# Mutational analysis of a minibinder against a DUF2380 domain

The target is a DUF2380 domain-containing protein from Pseudomonadota. Its binding site spans several β-strands and neighboring helices, where aromatic and aliphatic side chains lie among charged ones.

Target sequence: MNIRPGFHSAVRAIFSALLGASALASVAAAETVEPLAVASFDFRDTSGEVANQMAEHEARLTAFMLTVREKLAENRKITLTSLACEHEQCTARKLGIAELSKQAKSAGASHLLIGEVHKMSTLVGWVKYALLDLNSNKPTCDRFLTYRGDTDEAWQRAARFVARDVERSCIP

Starting minibinder, 63 residues: QKRKSREDLTPIDRLQAWMDSINKRQIARAKEAYARGEFGEDGVEMLPSFTLEDMDDLFDDEE

Folding the sequences together gives this model.
Amino acid sequence: MNIRPGFHSAVRAIFSALLGASALASVAAAETVEPLAVASFDFRDTSGEVANQMAEHEARLTAFMLTVREKLAENRKITLTSLACEHEQCTARKLGIAELSKQAKSAGASHLLIGEVHKMSTLVGWVKYALLDLNSNKPTCDRFLTYRGDTDEAWQRAARFVARDVERSCIP
Amino acid sequence: QKRKSREDLTPIDRLQAWMDSINKRQIARAKEAYARGEFGEDGVEMLPSFTLEDMDDLFDDEE
């Protein structure tokens, strides 16, 4: 770069702008990684179905959470942090959001995902979830979705939808 | 560790109540979505939110 001393004011402003643009370009590099804690979702059954389905629902919830966590971890802009509690205990209902938030902050998370799978009837369920900003203690999003079918495939479709929605629409 | 009254509910306490809640509006919205038979990508439908803002209105009116 050939610069002549004859451009004091304008050249200084251009150099300052170029140096500032270089610094701004470094700041504008959007390689932000969000440390995200993912609580296990609760399960609730208000269907009134009398059959004992506890083992099936426990297995589906485990697989649901694995799918959510795996899809979020595939995103370059997300790093999953570990909660100190055991996965089955790390729910909004069992441990409480206040304690989950405390553990997530201690693990260095900026956000906490919480949720619940709710079997409404023999055929219909919902997933209620929210992403909590741990600096403000306010949710960045809160969601209801319905899904059809109390089957492995239906729960997996819901899990993939949740993960996609969280990464595309909830995480800033 | 201090217990919180309803007058001192924090945003986290409100979120906890929202997550724990089951109310007729949430159930009706889910039933309406099912009755319409419309499901988006992956066979699921996003309902209109029952938000924390809506919960605040309920808490203001409930004892």
């Amino acid at each position: 770069m050939n610069i002549r001393p004859g451009f004091h004011s304008a050249v200084r402003a251009i150099f300052s702008a170029l140096l500032g643009a270089s610094a701004l370009a470094s700041v504008a590099a959007a390689e932000t990684v969000e440390p995200l804690a993912v609580a296990s979702f609760d399960f609730r059954d208000t269907s009134g179905e009398v059959a004992n389905q506890m083992a099936e629902h426990e297995a589906r919830l485990t697989a649901f959470m694995l799918t959510v966590r795996e899809k979020l971890a595939e995103n370059r802009k997300i790093t999953l942090t570990s909660l100190a509690c055991e996965h089955e205990q790390c729910t909004a209902r069992k441990l409480g959001i206040a304690e989950l938030s405390k553990q997530a902050k201690s693990a260095g998370a900026s956000h906490l995902l919480i949720g619940e799978v709710h079997k409404m009837s023999t055929l219909v369920g919902w997933v209620k979830y929210a992403l909590l900003d741990l600096n403000s203690n306010k949710p960045t999003c809160d969601r209801f979705l319905t899904y059809r079918g109390d089957t492995d495939e239906a729960w997996q479709r819901a899990a993939r939808f949740v993960a996609r929605d969280v990464e595309r629409s909830c995480i800033p | 560790q201090k217990r919180k009254s309803r007058e001192d509910l924090t945003p986290i306490d409100r979120l906890q109540a929202w997550m724990d809640s089951i109310n007729k509006r949430q159930i009706a919205r889910a039933k309406e979505a099912y009755a319409r038979g419309e499901f988006g990508e992956d066979g699921v439908e996003m309902l209109p939110s029952f938000t924390l803002e809506d919960m605040d209105d309920l808490f203001d009116d409930e004892e």

The binder's first helix lies against target Ile97, Ile114 and Lys128, and its second against target Met120 and Trp126. A short binder strand and the loop after it pair with the target strand carrying Phe144 and Thr146.

All structures and outcomes here are computed predictions, untested by experiment. Each variant is made from and compared with the baseline, the best design up to that point.

## 1. Isoleucine 27 to methionine

The first mutation modeled is isoleucine 27 to methionine, and it appears to leave binding unaffected. Either side chain reaches from the second helix to target Met120 and Trp126, suggesting that a flexible hydrophobic chain serves as well as a branched one. The starting design remains the baseline.

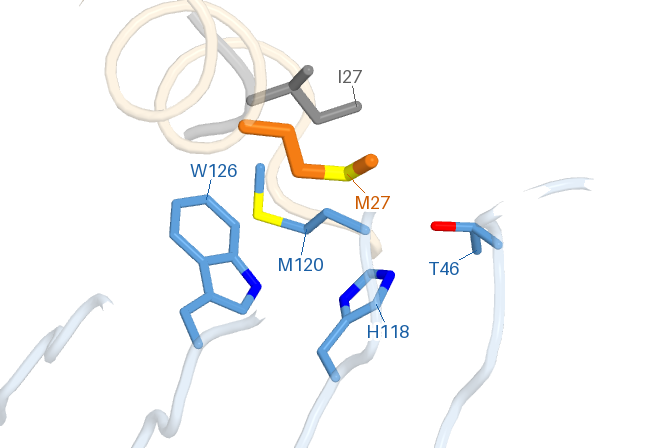
Isoleucine 27 (gray) to methionine (orange), with target His118, Met120 and Trp126 in blue. Only one of the repeated predictions is pictured each time, with dashes for its possible hydrogen bonds; the discussion ignores those that don't recur across predictions.

## 2. Glutamate 45 to aspartate

Relative to the baseline, glutamate 45 to aspartate makes the predicted interaction neither stronger nor weaker. This strand residue hydrogen-bonds to target Thr146 backbone to backbone, a pairing that survives the shorter side chain. Glutamate is retained.

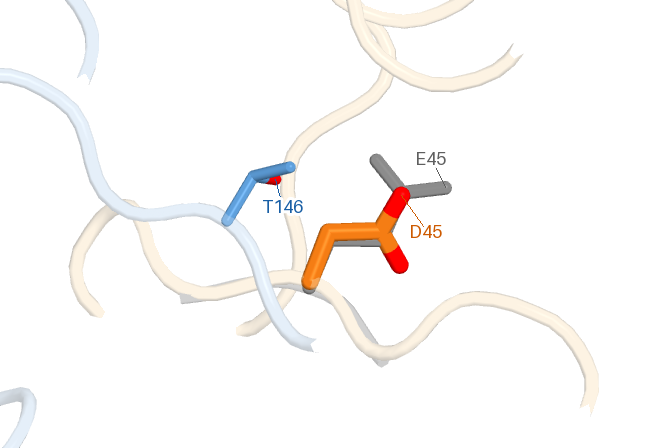
Glutamate 45 to aspartate, beside target Thr146.

## 3. Tyrosine 34 to threonine

For tyrosine 34 to threonine, the computed verdict is neutral. The tyrosine, in the second helix, touches target Leu123, Val124 and Arg148, whereas threonine reaches only Val124. The ring's additional contacts seem to contribute little, and the baseline stands.

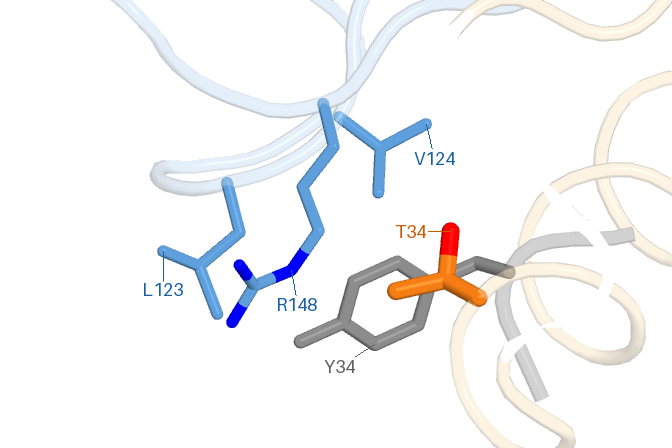
Tyrosine 34 to threonine, with target Leu123, Val124 and Arg148.

## 4. Phenylalanine 50 to tryptophan

This variant models phenylalanine 50 to tryptophan, with no apparent effect on binding. Both rings merely graze target Asp142 from a binder loop, so the larger one finds no appreciable new surface to cover. It is not adopted.

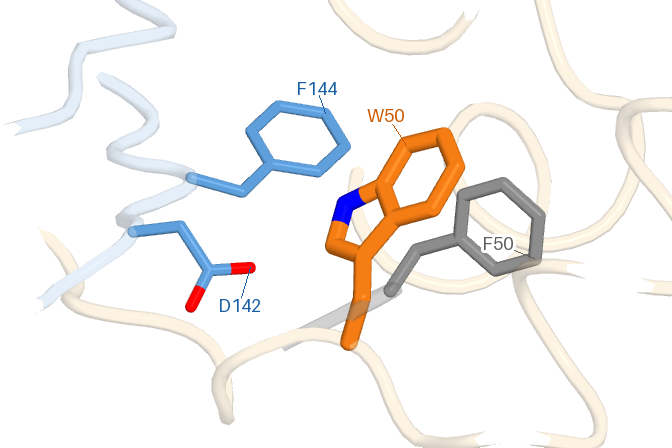
Phenylalanine 50 to tryptophan, near target Asp142 and Phe144.

## 5. Glutamine 16 to leucine

Compared with the baseline, glutamine 16 to leucine weakens predicted binding and is discarded. The glutamine, in the first helix, rests on target Ile97 and hydrogen-bonds to the backbone of target Ala92 and Ile97. Leucine's side chain cannot form such bonds, which may explain the loss, although the variant's placement is too uncertain for its contacts to be read.

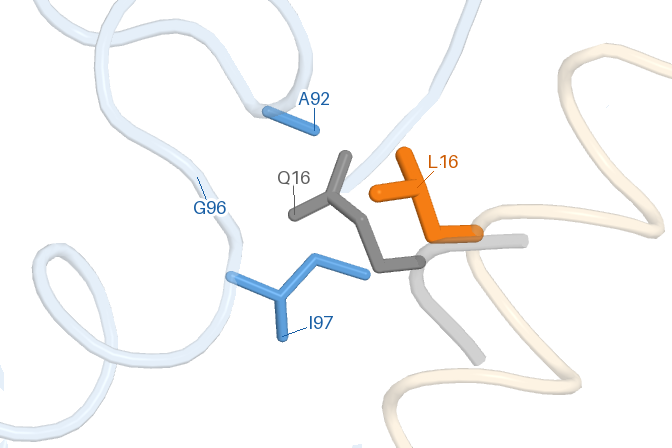
Glutamine 16 to leucine, with target Ala92, Gly96 and Ile97.

## 6. Methionine 46 to glutamine

The mutation here, methionine 46 to glutamine, is predicted to be neutral. From the binder strand, methionine lies against target Arg143, Leu145 and Phe161, while glutamine retains only Phe161. An uncharged polar residue thus seems tolerable despite reduced packing, but methionine stays.

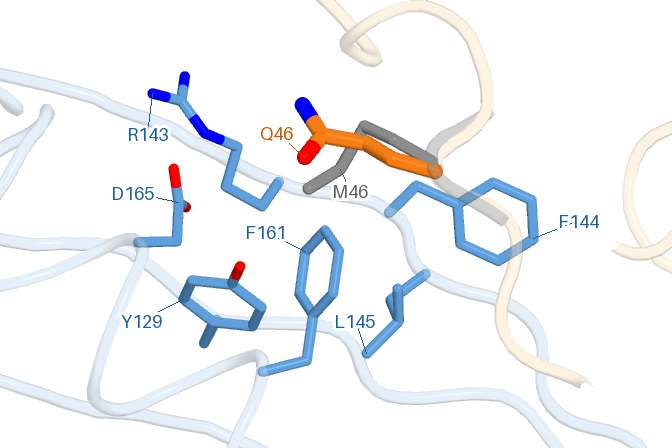
Methionine 46 to glutamine, with target Arg143, Leu145 and Phe161.

## 7. Alanine 30 to valine

When alanine 30 to valine is modeled, binding appears greatly enhanced. Alanine, in the second helix, touches only target Trp126, whereas valine also meets target Met120, Val124 and Phe144. Its added methyl groups probably fill a hydrophobic hollow that alanine leaves partly empty. Binder Ile22 also gains contact with target Trp126. This variant becomes the baseline.

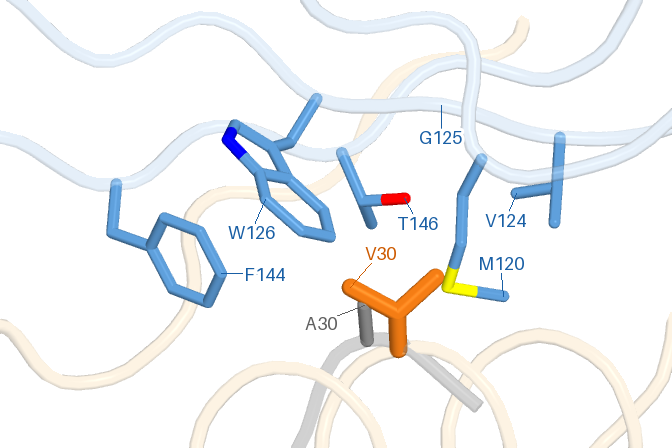
Alanine 30 to valine, among target Met120, Val124, Trp126 and Phe144.

## 8. Valine 44 to tryptophan

Against the new baseline, valine 44 to tryptophan makes the predicted interaction weaker. This strand valine sits among target Leu145, Tyr147, Ala158 and Phe161. Tryptophan loses the Ala158 contact, and the salt bridge from binder Asp42 to target Arg164 disappears. The indole is plausibly too bulky for this recess, and valine is kept.

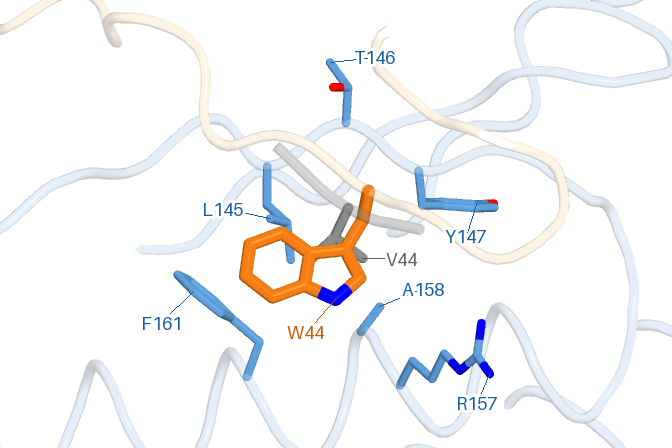
Valine 44 to tryptophan, with target Leu145, Tyr147, Ala158 and Phe161.

## 9. Valine 44 to glutamate

For valine 44 to glutamate, the computed verdict is destabilizing. Glutamate gives up valine's packing and only brushes target Phe161 and Arg164, while binder Asp42 again loses its salt bridge. Together with the tryptophan result, this suggests a recess suited to a compact, nonpolar residue. Valine remains.

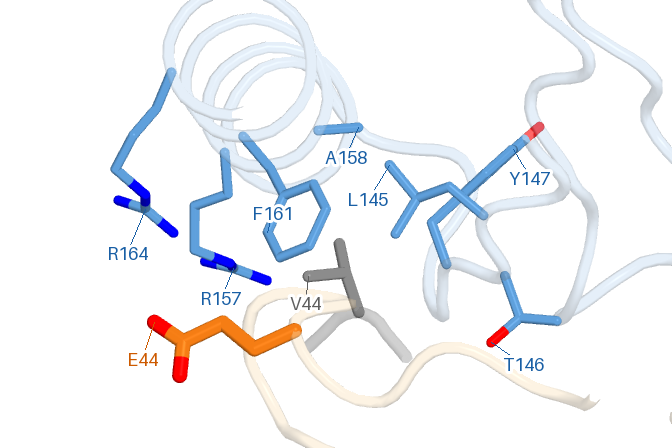
Valine 44 to glutamate, with target Leu145, Phe161 and Arg164.

## 10. Leucine 47 to glycine

Modeled next is leucine 47 to glycine, which appears to impair binding and is dropped. Just past the binder strand, leucine covers target Phe144 and Thr146 and pairs with the Phe144 backbone. Glycine loses both the packing and the hydrogen bond, perhaps because the side chain helps hold this loop in register.

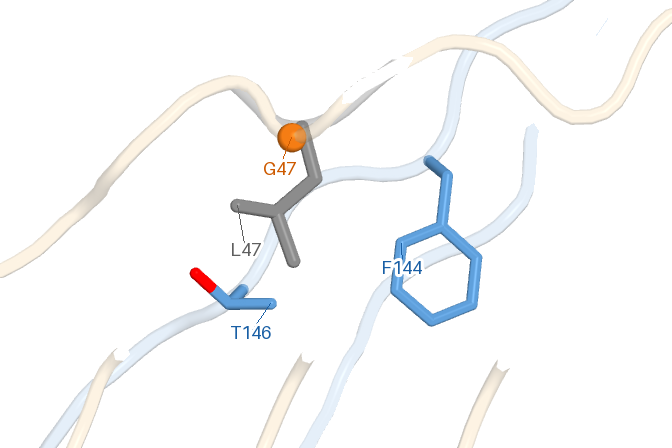
Leucine 47 to glycine, beside target Phe144 and Thr146.

## 11. Phenylalanine 39 to tyrosine

Relative to the baseline, phenylalanine 39 to tyrosine strengthens the predicted interaction. Both rings lie on target Thr146, Tyr147 and Arg148 from the loop preceding the binder strand. No hydrogen bond to the target appears for the new hydroxyl, so the contacts do not explain the gain. Tyr39 joins Val30 in the baseline.

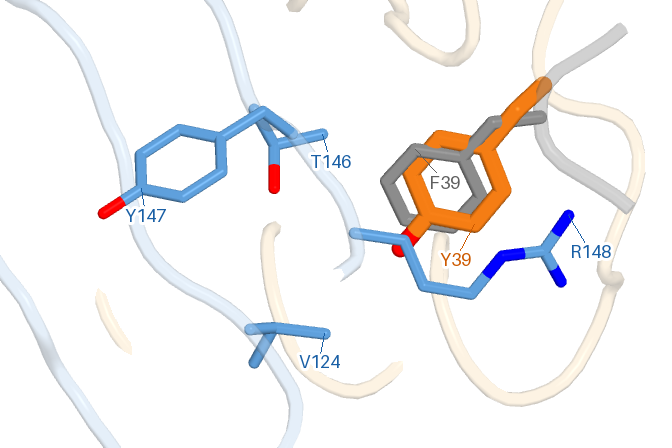
Phenylalanine 39 to tyrosine, with target Thr146, Tyr147 and Arg148.

## 12. Mutations at positions 26, 38 and 46

This variant combines glutamine 26 to glutamate, glutamate 38 to leucine and methionine 46 to glutamate, and is predicted to be neutral. In the second helix, Glu26 turns a hydrogen bond with target Lys128 into a salt bridge. Binder Glu46 trades methionine's packing for a salt bridge to target Arg143, while loop position 38 has no persistent target contact either way. Gains and losses may cancel, and none of the mutations is kept.

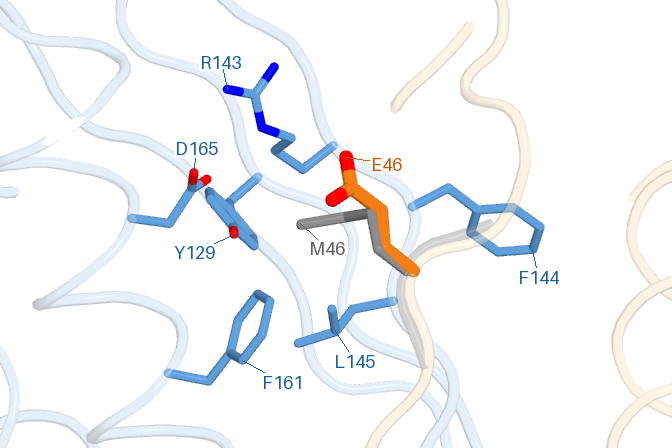
Methionine 46 to glutamate, with target Arg143, Leu145 and Phe161.

## 13. Mutations at positions 25, 46 and 52

Modeled together, arginine 25 to lysine, methionine 46 to glutamate and leucine 52 to alanine appear to leave binding unchanged. Neither helix position 25 nor loop position 52 engages the target consistently, before or after. Binder Glu46 pairs with target Arg143 and touches Leu145, but loses Phe161. The individual effects cannot be separated, and the baseline stands.

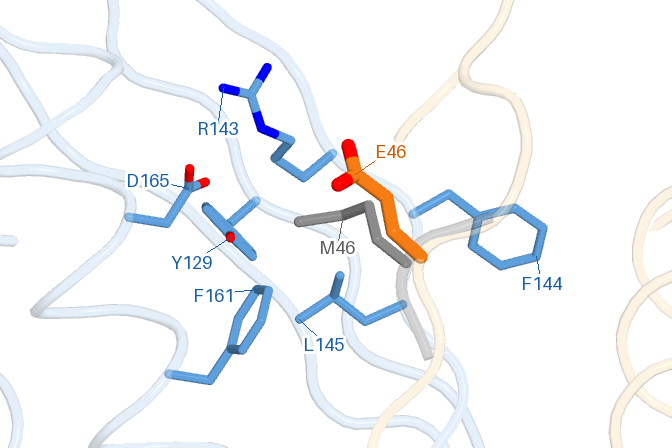
Methionine 46 to glutamate, near target Arg143, Leu145 and Asp165.

## 14. Mutations at positions 11, 43 and 45

Compared with the baseline, proline 11 to alanine, glycine 43 to methionine and glutamate 45 to serine make predicted binding far weaker. In the first helix, alanine loosens proline's contact with target Lys138. In the binder strand, Met43 scarcely reaches target Arg148, and Ser45 preserves the pairing with target Thr146. Binder Asp20 also loses its salt bridge to target Arg93. Replacing proline and glycine could alter backbone geometry, but no single mutation can be blamed. All are discarded.

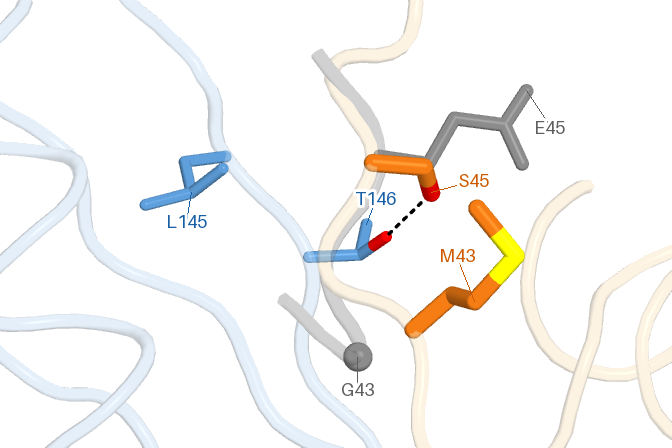
Glutamate 45 to serine and glycine 43 to methionine, with target Leu145 and Thr146.

## 15. Methionine 46 to glutamate

For methionine 46 to glutamate alone, the computed verdict is destabilizing, so methionine stays. Glutamate forms a salt bridge with target Arg143 and keeps Leu145, but leaves Phe161. The tolerated glutamine kept that ring contact and carried no charge, so either difference may matter. The accompanying mutations in variants 12 and 13 may have offset the cost.

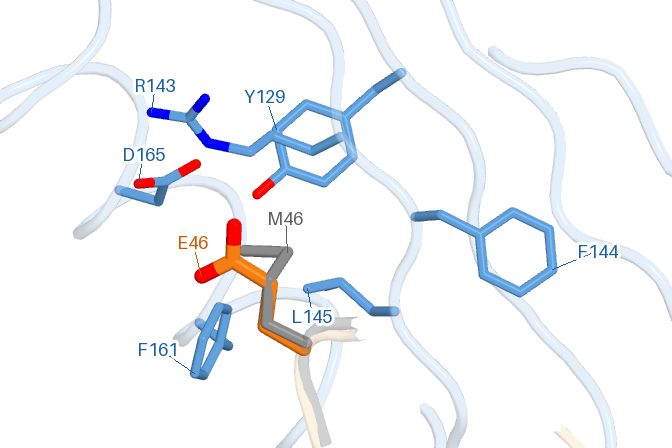
Methionine 46 to glutamate, with target Arg143, Phe161 and Asp165.

## 16. Glutamate 45 to alanine

Here glutamate 45 to alanine is modeled, and binding appears unaffected. The backbone hydrogen bond to target Thr146 persists, as it does with aspartate, suggesting that this position contributes chiefly through its main chain. The baseline is unchanged.

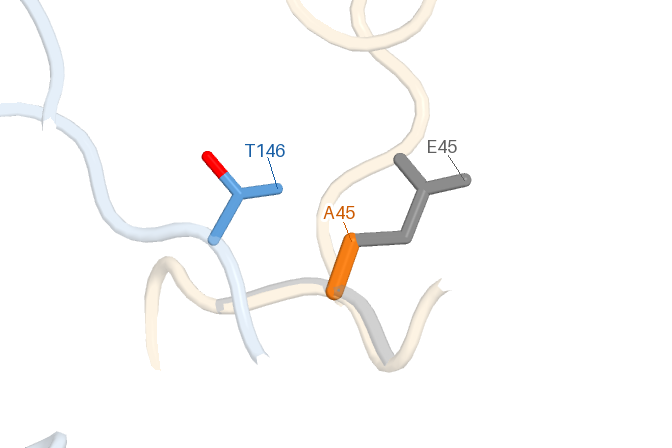
Glutamate 45 to alanine, beside target Thr146.

## 17. Leucine 47 to histidine

Relative to the baseline, leucine 47 to histidine makes the predicted interaction much weaker. Histidine preserves leucine's contacts, adds target Leu145 and hydrogen-bonds to target Thr146. However, hydrogen bonds are lost from binder Gln26 to target Lys128 and from binder Ser49 to the target Asp142 backbone. A polar ring may suit the surface of target Phe144 poorly, despite its added contacts. Leucine is retained.

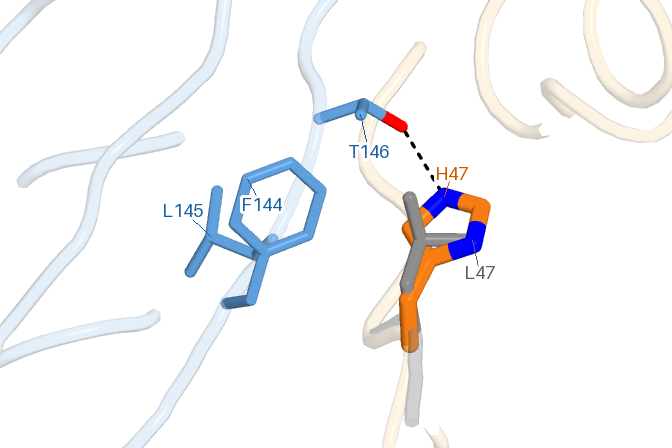
Leucine 47 to histidine, with target Phe144, Leu145 and Thr146.

## 18. Isoleucine 27 to valine

The mutation isoleucine 27 to valine is computed to be neutral and is not adopted. Valine keeps target Met120 and also touches target Trp126. As with methionine, the exact shape of this hydrophobic side chain seems unimportant.

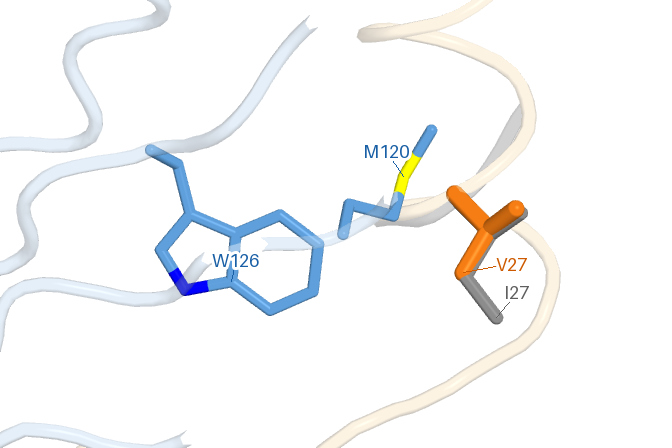
Isoleucine 27 to valine, with target Met120 and Trp126.

## 19. Mutations at positions 26, 45 and 49

Modeled jointly, glutamine 26 to glutamate, glutamate 45 to alanine and serine 49 to valine appear to enhance binding. Binder Glu26 replaces a hydrogen bond to target Lys128 with a salt bridge, and Ala45 maintains the strand pairing. In the following loop, Val49 gives up serine's hydrogen bonds to target Asp142 but rests against both that residue and target Arg143. Since Ala45 alone is neutral, charge pairing or added packing may be responsible, though neither is isolated. All three are carried forward.

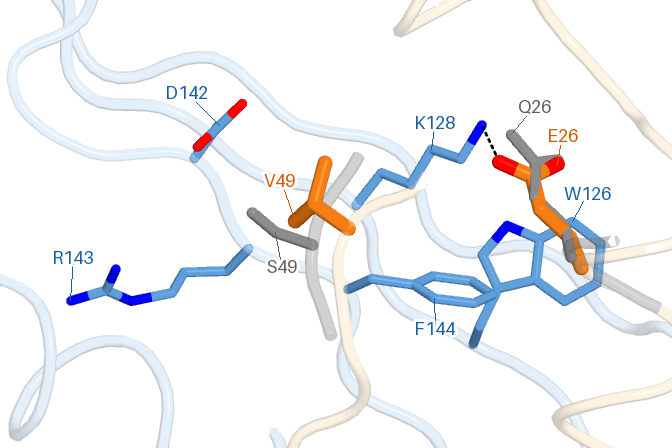
Serine 49 to valine and glutamine 26 to glutamate, with target Lys128, Asp142, Arg143 and Phe144.

## The final design and the target's preferences

The best design is variant 19, which carries Glu26, Val30, Tyr39, Ala45 and Val49. It is predicted to bind far better than the start, with a confidently modeled interface.

Final sequence: QKRKSREDLTPIDRLQAWMDSINKREIARVKEAYARGEYGEDGVAMLPVFTLEDMDDLFDDEE

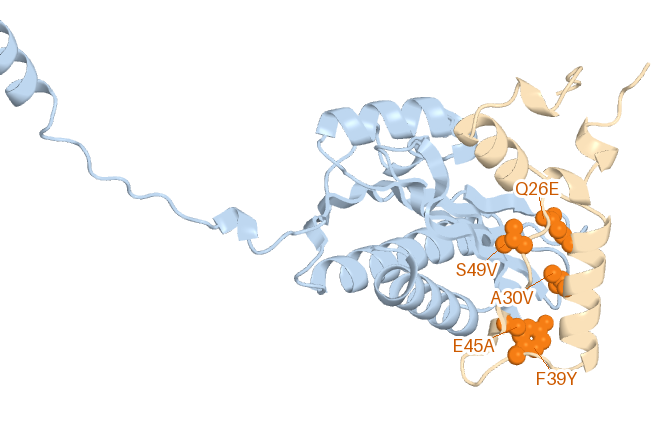
The final complex, with the target pale blue, the binder pale orange and the mutated side chains as orange spheres.

The predictions favor well-fitted aliphatic side chains at the heart of the interface: valine at binder position 30 against target Trp126 and its neighbors, valine at 44 beside target Leu145 and Phe161, and leucine at 47 over target Phe144. They also favor glutamine at 16 for bonding to the target backbone, tyrosine at 39, and an uncharged residue such as methionine at 46. Glutamate at 26 and valine at 49 are supported only in combination with alanine at 45.

Binder positions 27, 34, 45 and 50 tolerate the single mutations tried. The predictions disfavor leucine at 16, great bulk or negative charge at 44, glutamate alone at 46, glycine or histidine at 47, and the joint replacement of Pro11, Gly43 and Glu45 tested here. On this target, a new salt bridge or hydrogen bond does not by itself raise predicted affinity, particularly when it replaces a hydrophobic side chain that already fits.